Target, a MerR-family DNA-binding transcriptional regulator from Pseudonocardiaceae (possibly one domain of it): MTERETLLVGTWAAARAIGVDPKTLRRWADAGLVTPADETLGGHLRWNVTDLRMQVQRIKAERRAYRRAHD
Parent at the outset, a nanobody: DVQLQESGGGSVQAGGSLTLSCTASGLTDTYVVMGWYRQAPGKERELIATIRLGGITYYKDSVQGRFIITRDNTGDNTKSTVTLQMNRLKPEDTAVYYCNTLDFETGEYTWGQGTRVTVSS

Here is the predicted structure of the unmutated complex.
């Protein structure tokens, strides 16, 4: 039952899973907004989709808090 | 339209300090990160520091402990000032420094025009 807990996928698959353009996901990573789970020797980013979704939700929460602080 | 304007560049002796500022206007809440990049002569532009709306920061290893990024979000929510305090400057820090932000929803970057920093040995 644990084999799915650590599944890593490439950027294209991760972007598709969360509904964004792969270029957008790469730009988020380059800007430090999201952190991949790993990187291959060839420089390809590896993602845990569940972790990626949590990171995106944290960013959305930061936006909500910012809006409330500036009411 | 988001507009970014850098200031504070100049010449300084090695070991010195310099403060860069970036004033942003036209922001919406989709601009969740502000950053500093730099480009040295003959080199590619590199990310050196970022700060998020929530205050989380990132630093490239070569500047960690010497540079401090801060963000002032008080007042009008369409404006922000991001500051890069640069300490113990080295000749290797000589570059044009660019302020940058990213629209979280579209993935589109906005760049300032850059400010030149020269560090003399």
């Amino acid at each position: 039952m644990t084999e799915r807990e650590t599944l890593l996928v490439g950027t294209w698959a991760a972007a598709r899973a969360i509904g964004v353009d792969p270029k957008t996901l790469r730009r988020w990573a380059d800007a430090g907004l999201v952190t991949p789970a790993d990187e291959t020797l060839g420089g390809h980013l590896r993602w845990n989709v569940t972790d990626l979704r949590m990171q995106v939700q944290r960013i959305k929460a930061e936006r909500r808090a910012y809006r409330r602080a500036h009411d | 339209d988001v507009q970014l304007q850098e200031s504070g560049g100049g010449s300084v002796q090695a070991g010195g300090s310099l403060t860069l500022s970036c004033t942003a206007s036209g922001l919406t809440d989709t601009y969740v990160v502000m950053g500093w990049y730099r480009q040295a002569p003959g080199k590619e532009r590199e990310l050196i520091a970022t700060i998020r709306l929530g205050g989380i920061t990132y630093y490239k290893d070569s500047v960690q402990g010497r540079f401090i990024i801060t963000r002032d979000n008080t007042g009008d929510n369409t404006k922000s000032t991001v500051t890069l305090q640069m300490n113990r400057l080295k000749p290797e820090d000589t570059a044009v420094y660019y302020c940058n932000t990213l629209d979280f929803e579209t993935g589109e970057y906005t760049w300032g025009q850059g400010t030149r920093v020269t560090v003399s040995s």

Everything here, structures and binding outcomes alike, is computed; nothing has been measured. Residues are numbered sequentially along each chain as shown.

The target's site is mostly helical, with a short loop around Gly32, Leu33 and Thr35. It mixes greasy residues (Trp28, Ala31, Leu33, Ile59, Tyr66) with several arginines (Arg27, Arg63, Arg67) and an acid, Glu62. The binder meets it with all three binding loops. In the first, Asp29 pairs with Arg63 and Arg67. In the second, Arg52 pairs with Glu62, and Leu53 lies against Arg63 and Tyr66. In the third, Leu102 and Phe104 cover Trp28, while Glu105 and Glu108 pair with Arg63 and Arg27. Each trial below alters the current parent, the best design so far.

Trial 1 makes the change T30S in the binder's first loop. Thr30 only grazes the target's Arg63. What is the predicted effect on binding?

Result: Improvement, by prediction, so S30 joins the parent. Ser30 now hydrogen-bonds to Arg63. Both side chains carry a hydroxyl, so serine's smaller size may be what makes the contact easier.

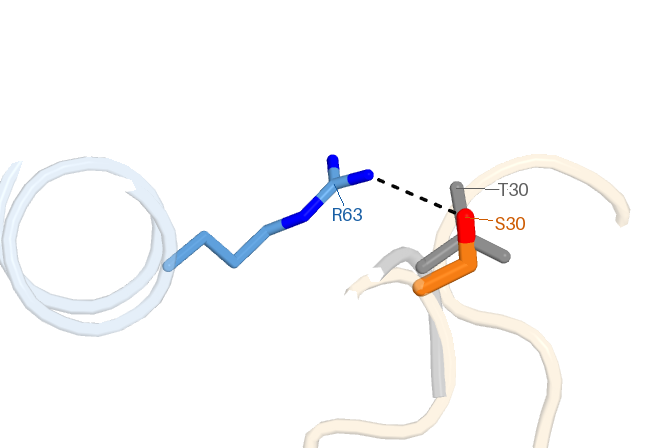
Close-up of T30S with target residue Arg63; the old side chain is gray, the new one orange and the target blue. Only one of the repeated predictions is pictured each time, with dashes for its possible hydrogen bonds; the text goes by what most predictions agree on, which may be fewer bonds.

Trial 2 makes D29E + L102Q. Asp29, in the first loop, forms salt bridges with target Arg63 and Arg67; Leu102, in the third, packs against Arg27 and Trp28. In which direction does predicted binding move?

Result: Downward, and by a large margin; the parent stays. The model finds no dependable placement for either new residue, so there are no new contacts to read. Glutamate keeps the charge but is longer, and glutamine swaps a greasy group for a polar one. The pair cannot show which matters more.

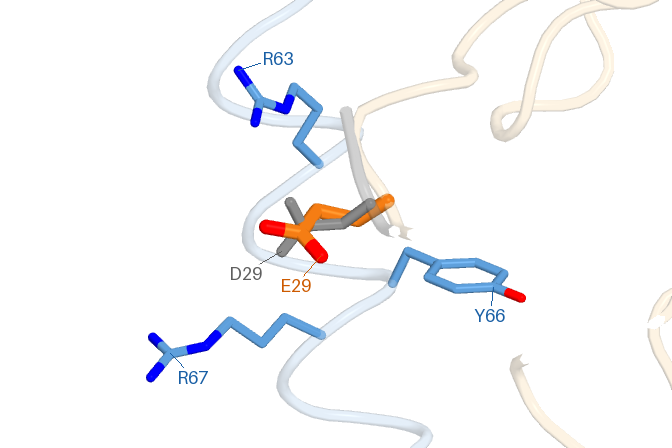
Close-up of D29E with target residues Arg63, Tyr66 and Arg67.

Trial 3 makes T50I in the second loop, where Thr50 just brushes the target's Ala31. Does the change strengthen the predicted grip?

Result: No, predicted binding stays roughly where it was, and the parent is kept. Ile50 rests on Gly32 instead. Glycine has no side chain to cover, which may be why the extra greasy bulk earns so little.

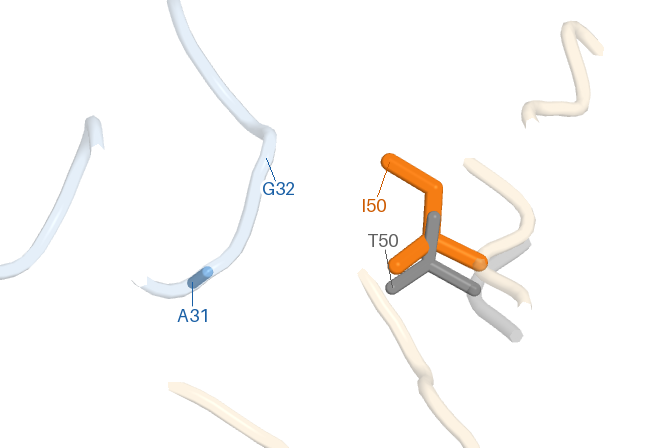
Close-up of T50I with target residues Ala31 and Gly32.

Trial 4 makes F104L in the third loop. Phe104 packs on target Trp28 and Ile59, and its backbone hydrogen-bonds to Trp28. What is the predicted effect?

Result: Decline, a large one in the model; the parent stays. Leu104 keeps the backbone bond and still touches Trp28, but it meets Arg63 rather than Ile59, and neighboring Leu53 loses its packing on Arg63. Leucine is smaller and has no aromatic ring, so it probably fills this greasy spot less well.

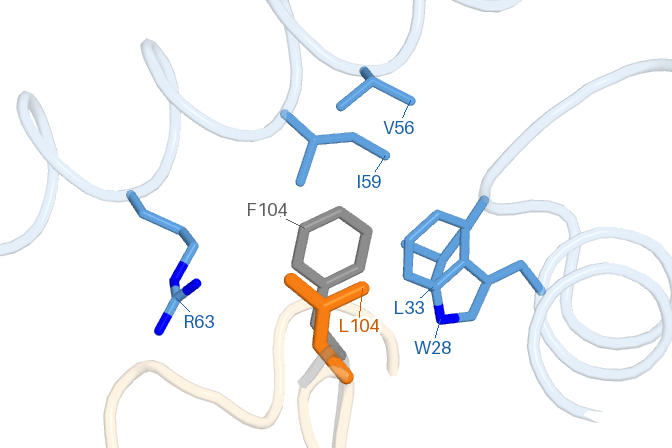
Close-up of F104L with target residues Trp28, Leu33, Val56, Ile59 and Arg63.

Trial 5 makes R52P in the second loop. Arg52 packs on the target's Leu33 and forms a salt bridge with Glu62. Which way does predicted binding go?

Result: Downward, so the change is not kept. Pro52 only grazes Leu33. Thr50 picks up contacts with Ala31, but Ser30 loses its bond to Arg63, and Val32 and Leu47 lose packing. The likeliest cause is the missing positive charge opposite Glu62.

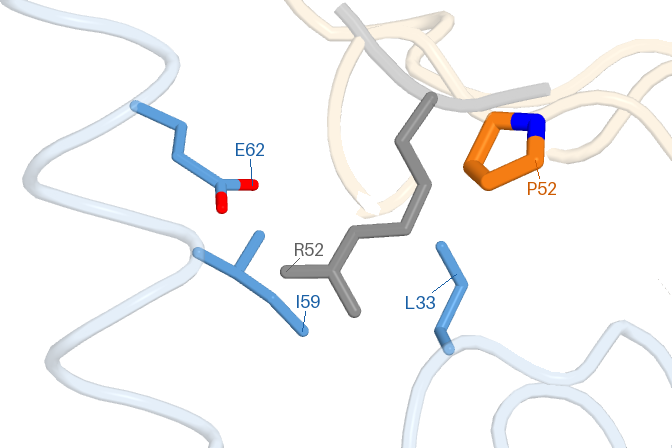
Close-up of R52P with target residues Leu33, Ile59 and Glu62.

Trial 6 makes D29S, returning to the first-loop aspartate that pairs with target Arg63 and Arg67. Would serine there improve the predicted hold?

Result: No, the model expects a weaker grip, and the parent stands. Ser29 still hydrogen-bonds to both arginines and packs on Arg67, and Glu108 regains a salt bridge with Arg27. What disappears is the negative charge at position 29, which probably matters more than simply staying in touch.

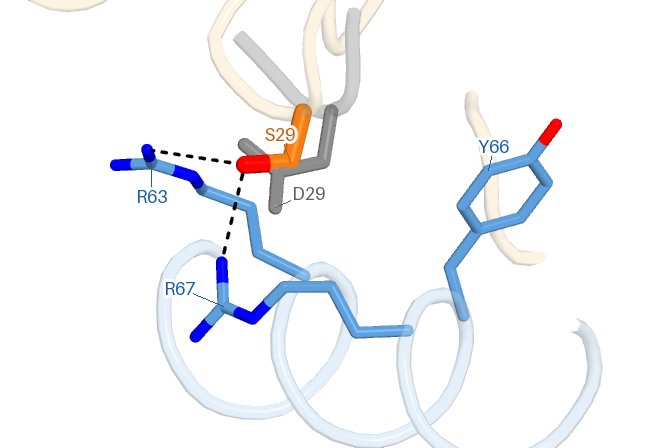
Close-up of D29S with target residues Arg63, Tyr66 and Arg67.

Trial 7 makes L102E in the third loop, where Leu102 packs on the target's Arg27 and Trp28. An acid here would sit near an arginine. What is the predicted effect?

Result: Decline, again large as modelled, and the parent is unchanged. Glu102 has no reliable modelled position, so any pairing with Arg27 remains unseen. A charge is probably a poor substitute for a greasy side chain among Trp28, Ala31 and Leu33.

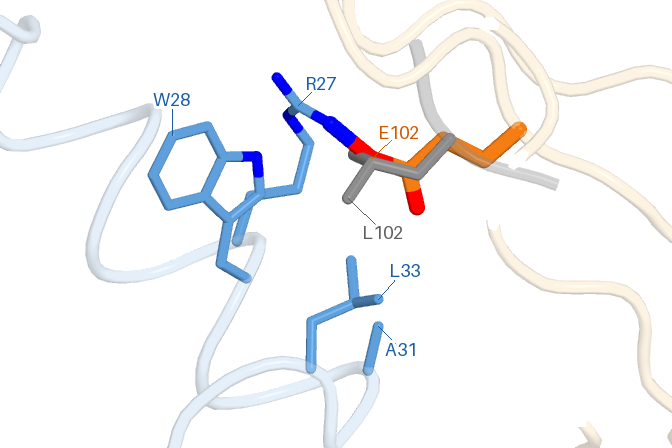
Close-up of L102E with target residues Arg27, Trp28, Ala31 and Leu33.

Trial 8 makes L53D in the second loop. Leu53 packs on the target's Arg63 and Tyr66. In which direction does predicted binding move?

Result: Downward, by a large margin in the model; the parent stays. Asp53 still touches Tyr66 but forms no salt bridge with Arg63. Ser30 loses its bond to Arg63, and Val32 and Asn77 each lose packing, despite new contacts from Thr50 and Phe104. A small charged group probably cannot replace leucine's greasy surface.

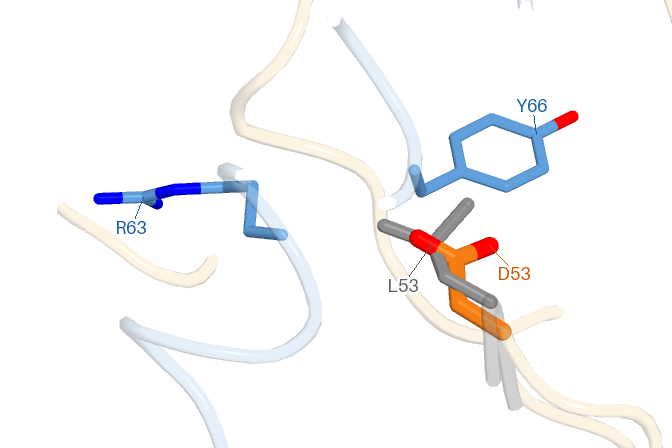
Close-up of L53D with target residues Arg63 and Tyr66.

Trial 9 makes Y58K at the edge of the second loop. Tyr58 has no steady contact with the target. Does lysine strengthen the predicted grip?

Result: Yes, it strengthens predicted binding, and K58 joins S30 in the parent. Yet Lys58 only skims Gly32 and Thr35, so the contacts do not really explain the gain.

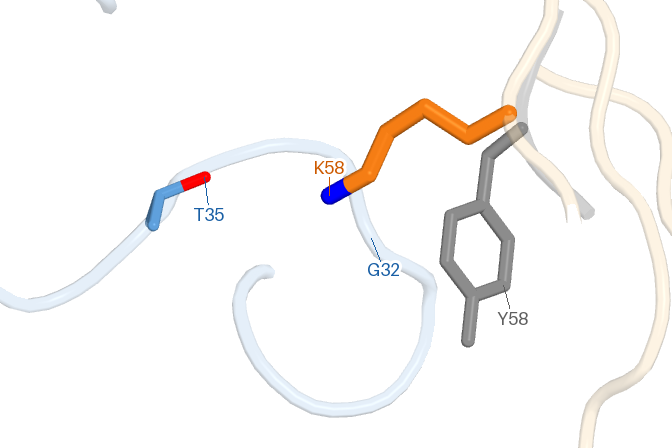
Close-up of Y58K with target residues Gly32 and Thr35.

Trial 10 makes R52T + L102F. Arg52 packs on target Leu33 and pairs with Glu62; Leu102 packs on Arg27. What is the predicted effect?

Result: Decline, a large one by prediction; neither change is kept. Thr52 hydrogen-bonds to Glu62 but brings no charge. Phe102 covers Arg27, Trp28 and Ala31, while Phe104 loses its backbone bond to Trp28 and Tyr109 shifts from Arg27 to Ala31. The larger ring at 102 may crowd its neighbors, but the two changes cannot be separated.

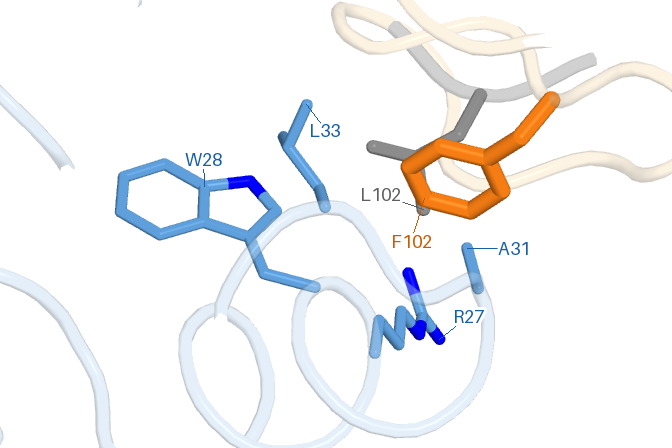
Close-up of L102F with target residues Arg27, Trp28, Ala31 and Leu33.

Trial 11 makes G54K in the second loop, where Gly54 barely meets the target's Glu62. Lysine offers a positive charge near that acid. Which way does predicted binding go?

Result: Downward, so the parent keeps its glycine. Lys54 packs on Glu62 and its backbone hydrogen-bonds there, but no salt bridge appears. Leu53 moves onto Glu62 and leaves Arg63, and Tyr109 loses its bond to Arg27's backbone. The added bulk probably costs more than the new contacts return.

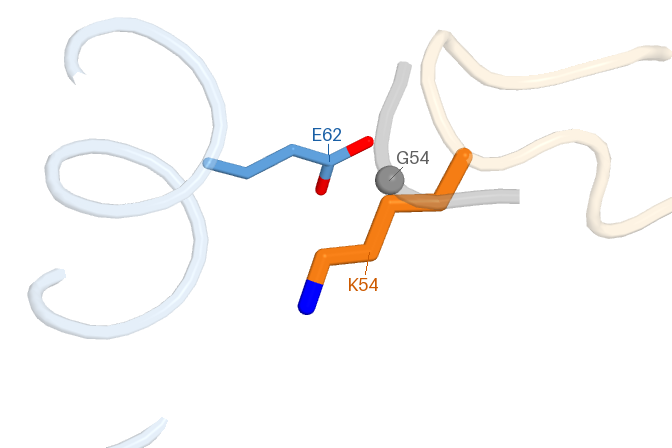
Close-up of G54K with target residue Glu62.

Trial 12 makes R52A + Y109T. Arg52 pairs with target Glu62 and packs on Leu33; Tyr109, in the third loop, packs on Arg27 and hydrogen-bonds to its backbone. Would the two smaller side chains hold better?

Result: No, the predicted grip is far weaker, and the parent stays. Ala52 hardly reaches Glu62, and Thr109 has no steady contact. Gly107 also loses its backbone bond to Arg27. Charge goes at one position and an aromatic ring at the other, so the blame may be shared.

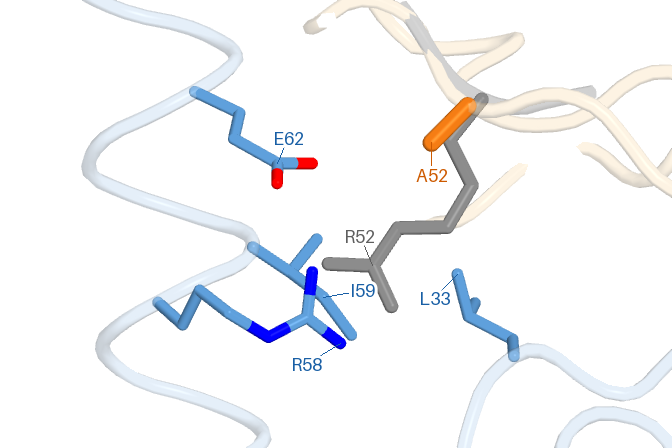
Close-up of R52A with target residues Leu33, Arg58, Ile59 and Glu62.

Trial 13 makes L102V + G107A, both in the third loop. Leu102 packs on target Arg27, and Gly107 hydrogen-bonds to Arg27 through its backbone. What is the predicted effect?

Result: Improvement, by prediction, and both changes enter the parent. Val102 packs on Ala31 and Leu33. Ala107 keeps the backbone bond and adds packing on Thr24 and Arg27. Some packing by Val32, Arg52 and Leu53 is lost, while Tyr37 and Arg52 gain bonds to the target's backbone. Greasy contact at both positions probably helps, though their shares are unknown.

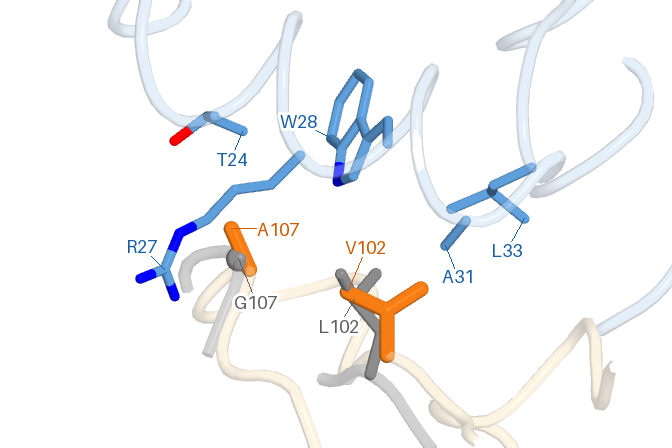
Close-up of L102V and G107A with target residues Thr24, Arg27, Trp28, Ala31 and Leu33.

Trial 14 makes Y109F in the third loop, removing only a hydroxyl. Tyr109 packs on the target's Arg27 and Ala31 and hydrogen-bonds to Arg27's backbone. In which direction does predicted binding move?

Result: No directional change is predicted, and the parent stays. Phe109 keeps the packing and loses the hydrogen bond, which suggests that the ring does most of the work.

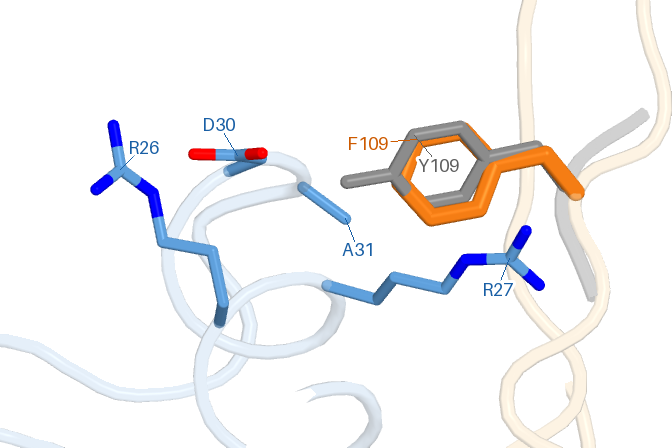
Close-up of Y109F with target residues Arg26, Arg27, Asp30 and Ala31.

Trial 15 makes E108D in the third loop. Glu108 forms a salt bridge with the target's Arg27. Does the shorter acid strengthen the predicted grip?

Result: No, predicted binding stays about level, and the parent is kept. Asp108 barely reaches Arg27, perhaps because it is shorter. This salt bridge therefore seems to contribute little.

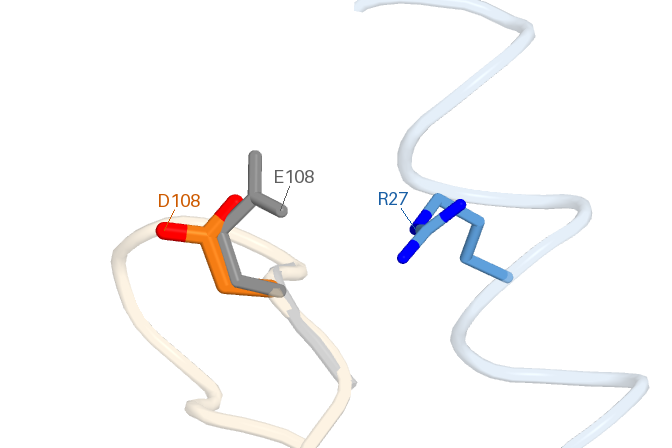
Close-up of E108D with target residue Arg27.

Trial 16 makes T50I once more, now in the updated parent. Thr50 still only brushes the target's Ala31. What is the predicted effect?

Result: None to speak of in the model, so the parent stands. Ile50 again settles on Gly32, while Asn77 loses its packing on Tyr66. The small gain and small loss may simply offset each other.

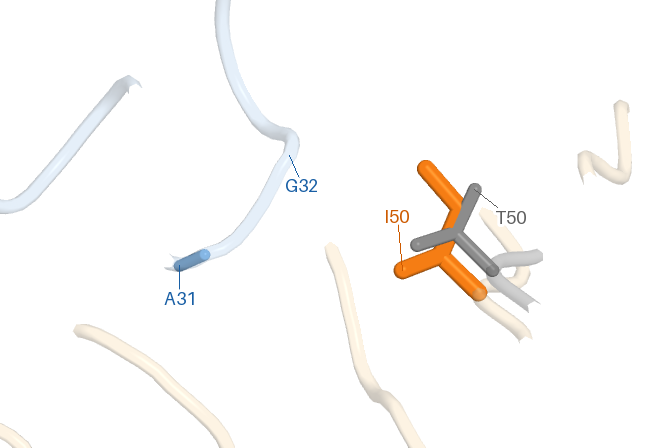
Close-up of T50I in the updated parent with target residues Ala31 and Gly32.

Trial 17 makes A107E + Y109A in the third loop. Ala107 packs on target Thr24 and Arg27, with a backbone bond to Arg27; Tyr109 packs on Arg27 and Ala31. Which way does predicted binding go?

Result: Downward, by a large margin in the model, and neither change is kept. Glu107 hydrogen-bonds to Thr24 but loses Arg27, Ala109 has no steady contact, and Phe104 loses its backbone bond to Trp28. Losing the ring at 109 is a likely part of the cause, but the pair hides each share.

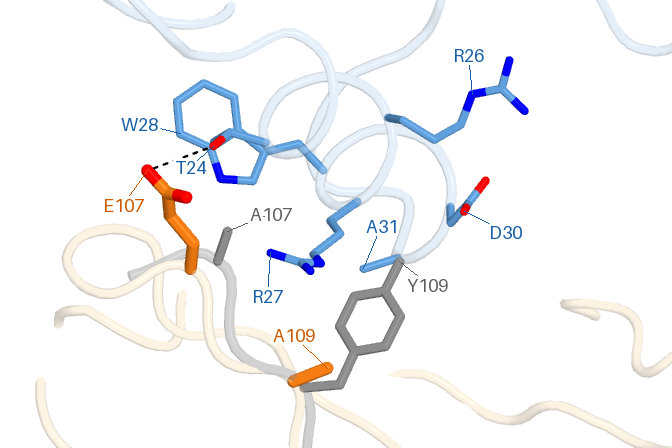
Close-up of A107E and Y109A with target residues Thr24, Arg26, Arg27, Trp28, Asp30 and Ala31.

The best design overall is the parent from trial 13, carrying T30S, Y58K, L102V and G107A. It is predicted to bind far better than the starting nanobody: DVQLQESGGGSVQAGGSLTLSCTASGLTDSYVVMGWYRQAPGKERELIATIRLGGITKYKDSVQGRFIITRDNTGDNTKSTVTLQMNRLKPEDTAVYYCNTVDFETAEYTWGQGTRVTVSS

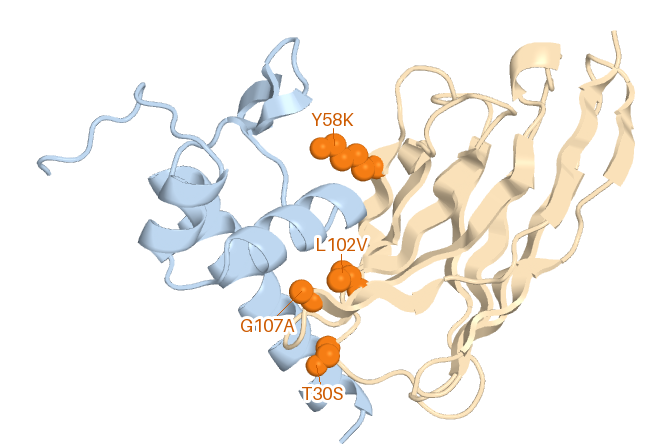
The whole final complex, with the target pale blue, the binder pale orange and the side chains that differ from the start shown as orange spheres.

What does this target want from a binder? The predictions favor a greasy center with charges matched around it. Position 104 wants the full aromatic ring of phenylalanine, and 53 a greasy side chain such as leucine rather than an acid. Position 102 favors a modest greasy one: glutamate alone fares badly, while valine does well alongside G107A. Position 109 seems to need a ring, with or without its hydroxyl, though the ringless versions were tried only in pairs.

Among the charges, 29 favors aspartate facing Arg63 and Arg67, since serine touches both yet does worse. Position 52 favors arginine facing Glu62; proline alone weakens the prediction, and threonine and alanine fit that pattern, but only in pairs. Serine suits 30, and lysine suits 58, where the final model shows a hydrogen bond to Thr35 that may be part of the reason. Positions 50 and 108 tolerate the swaps tried.

The predictions advise against putting polar or charged groups at 102, bulk at 54, or an acid at 53. At 107, small alanine looks safer than glutamate, though both were tested only alongside other changes. The broader lesson is that a new contact is not automatically a gain: Lys54 and Phe102 both add contacts in designs predicted to bind less well.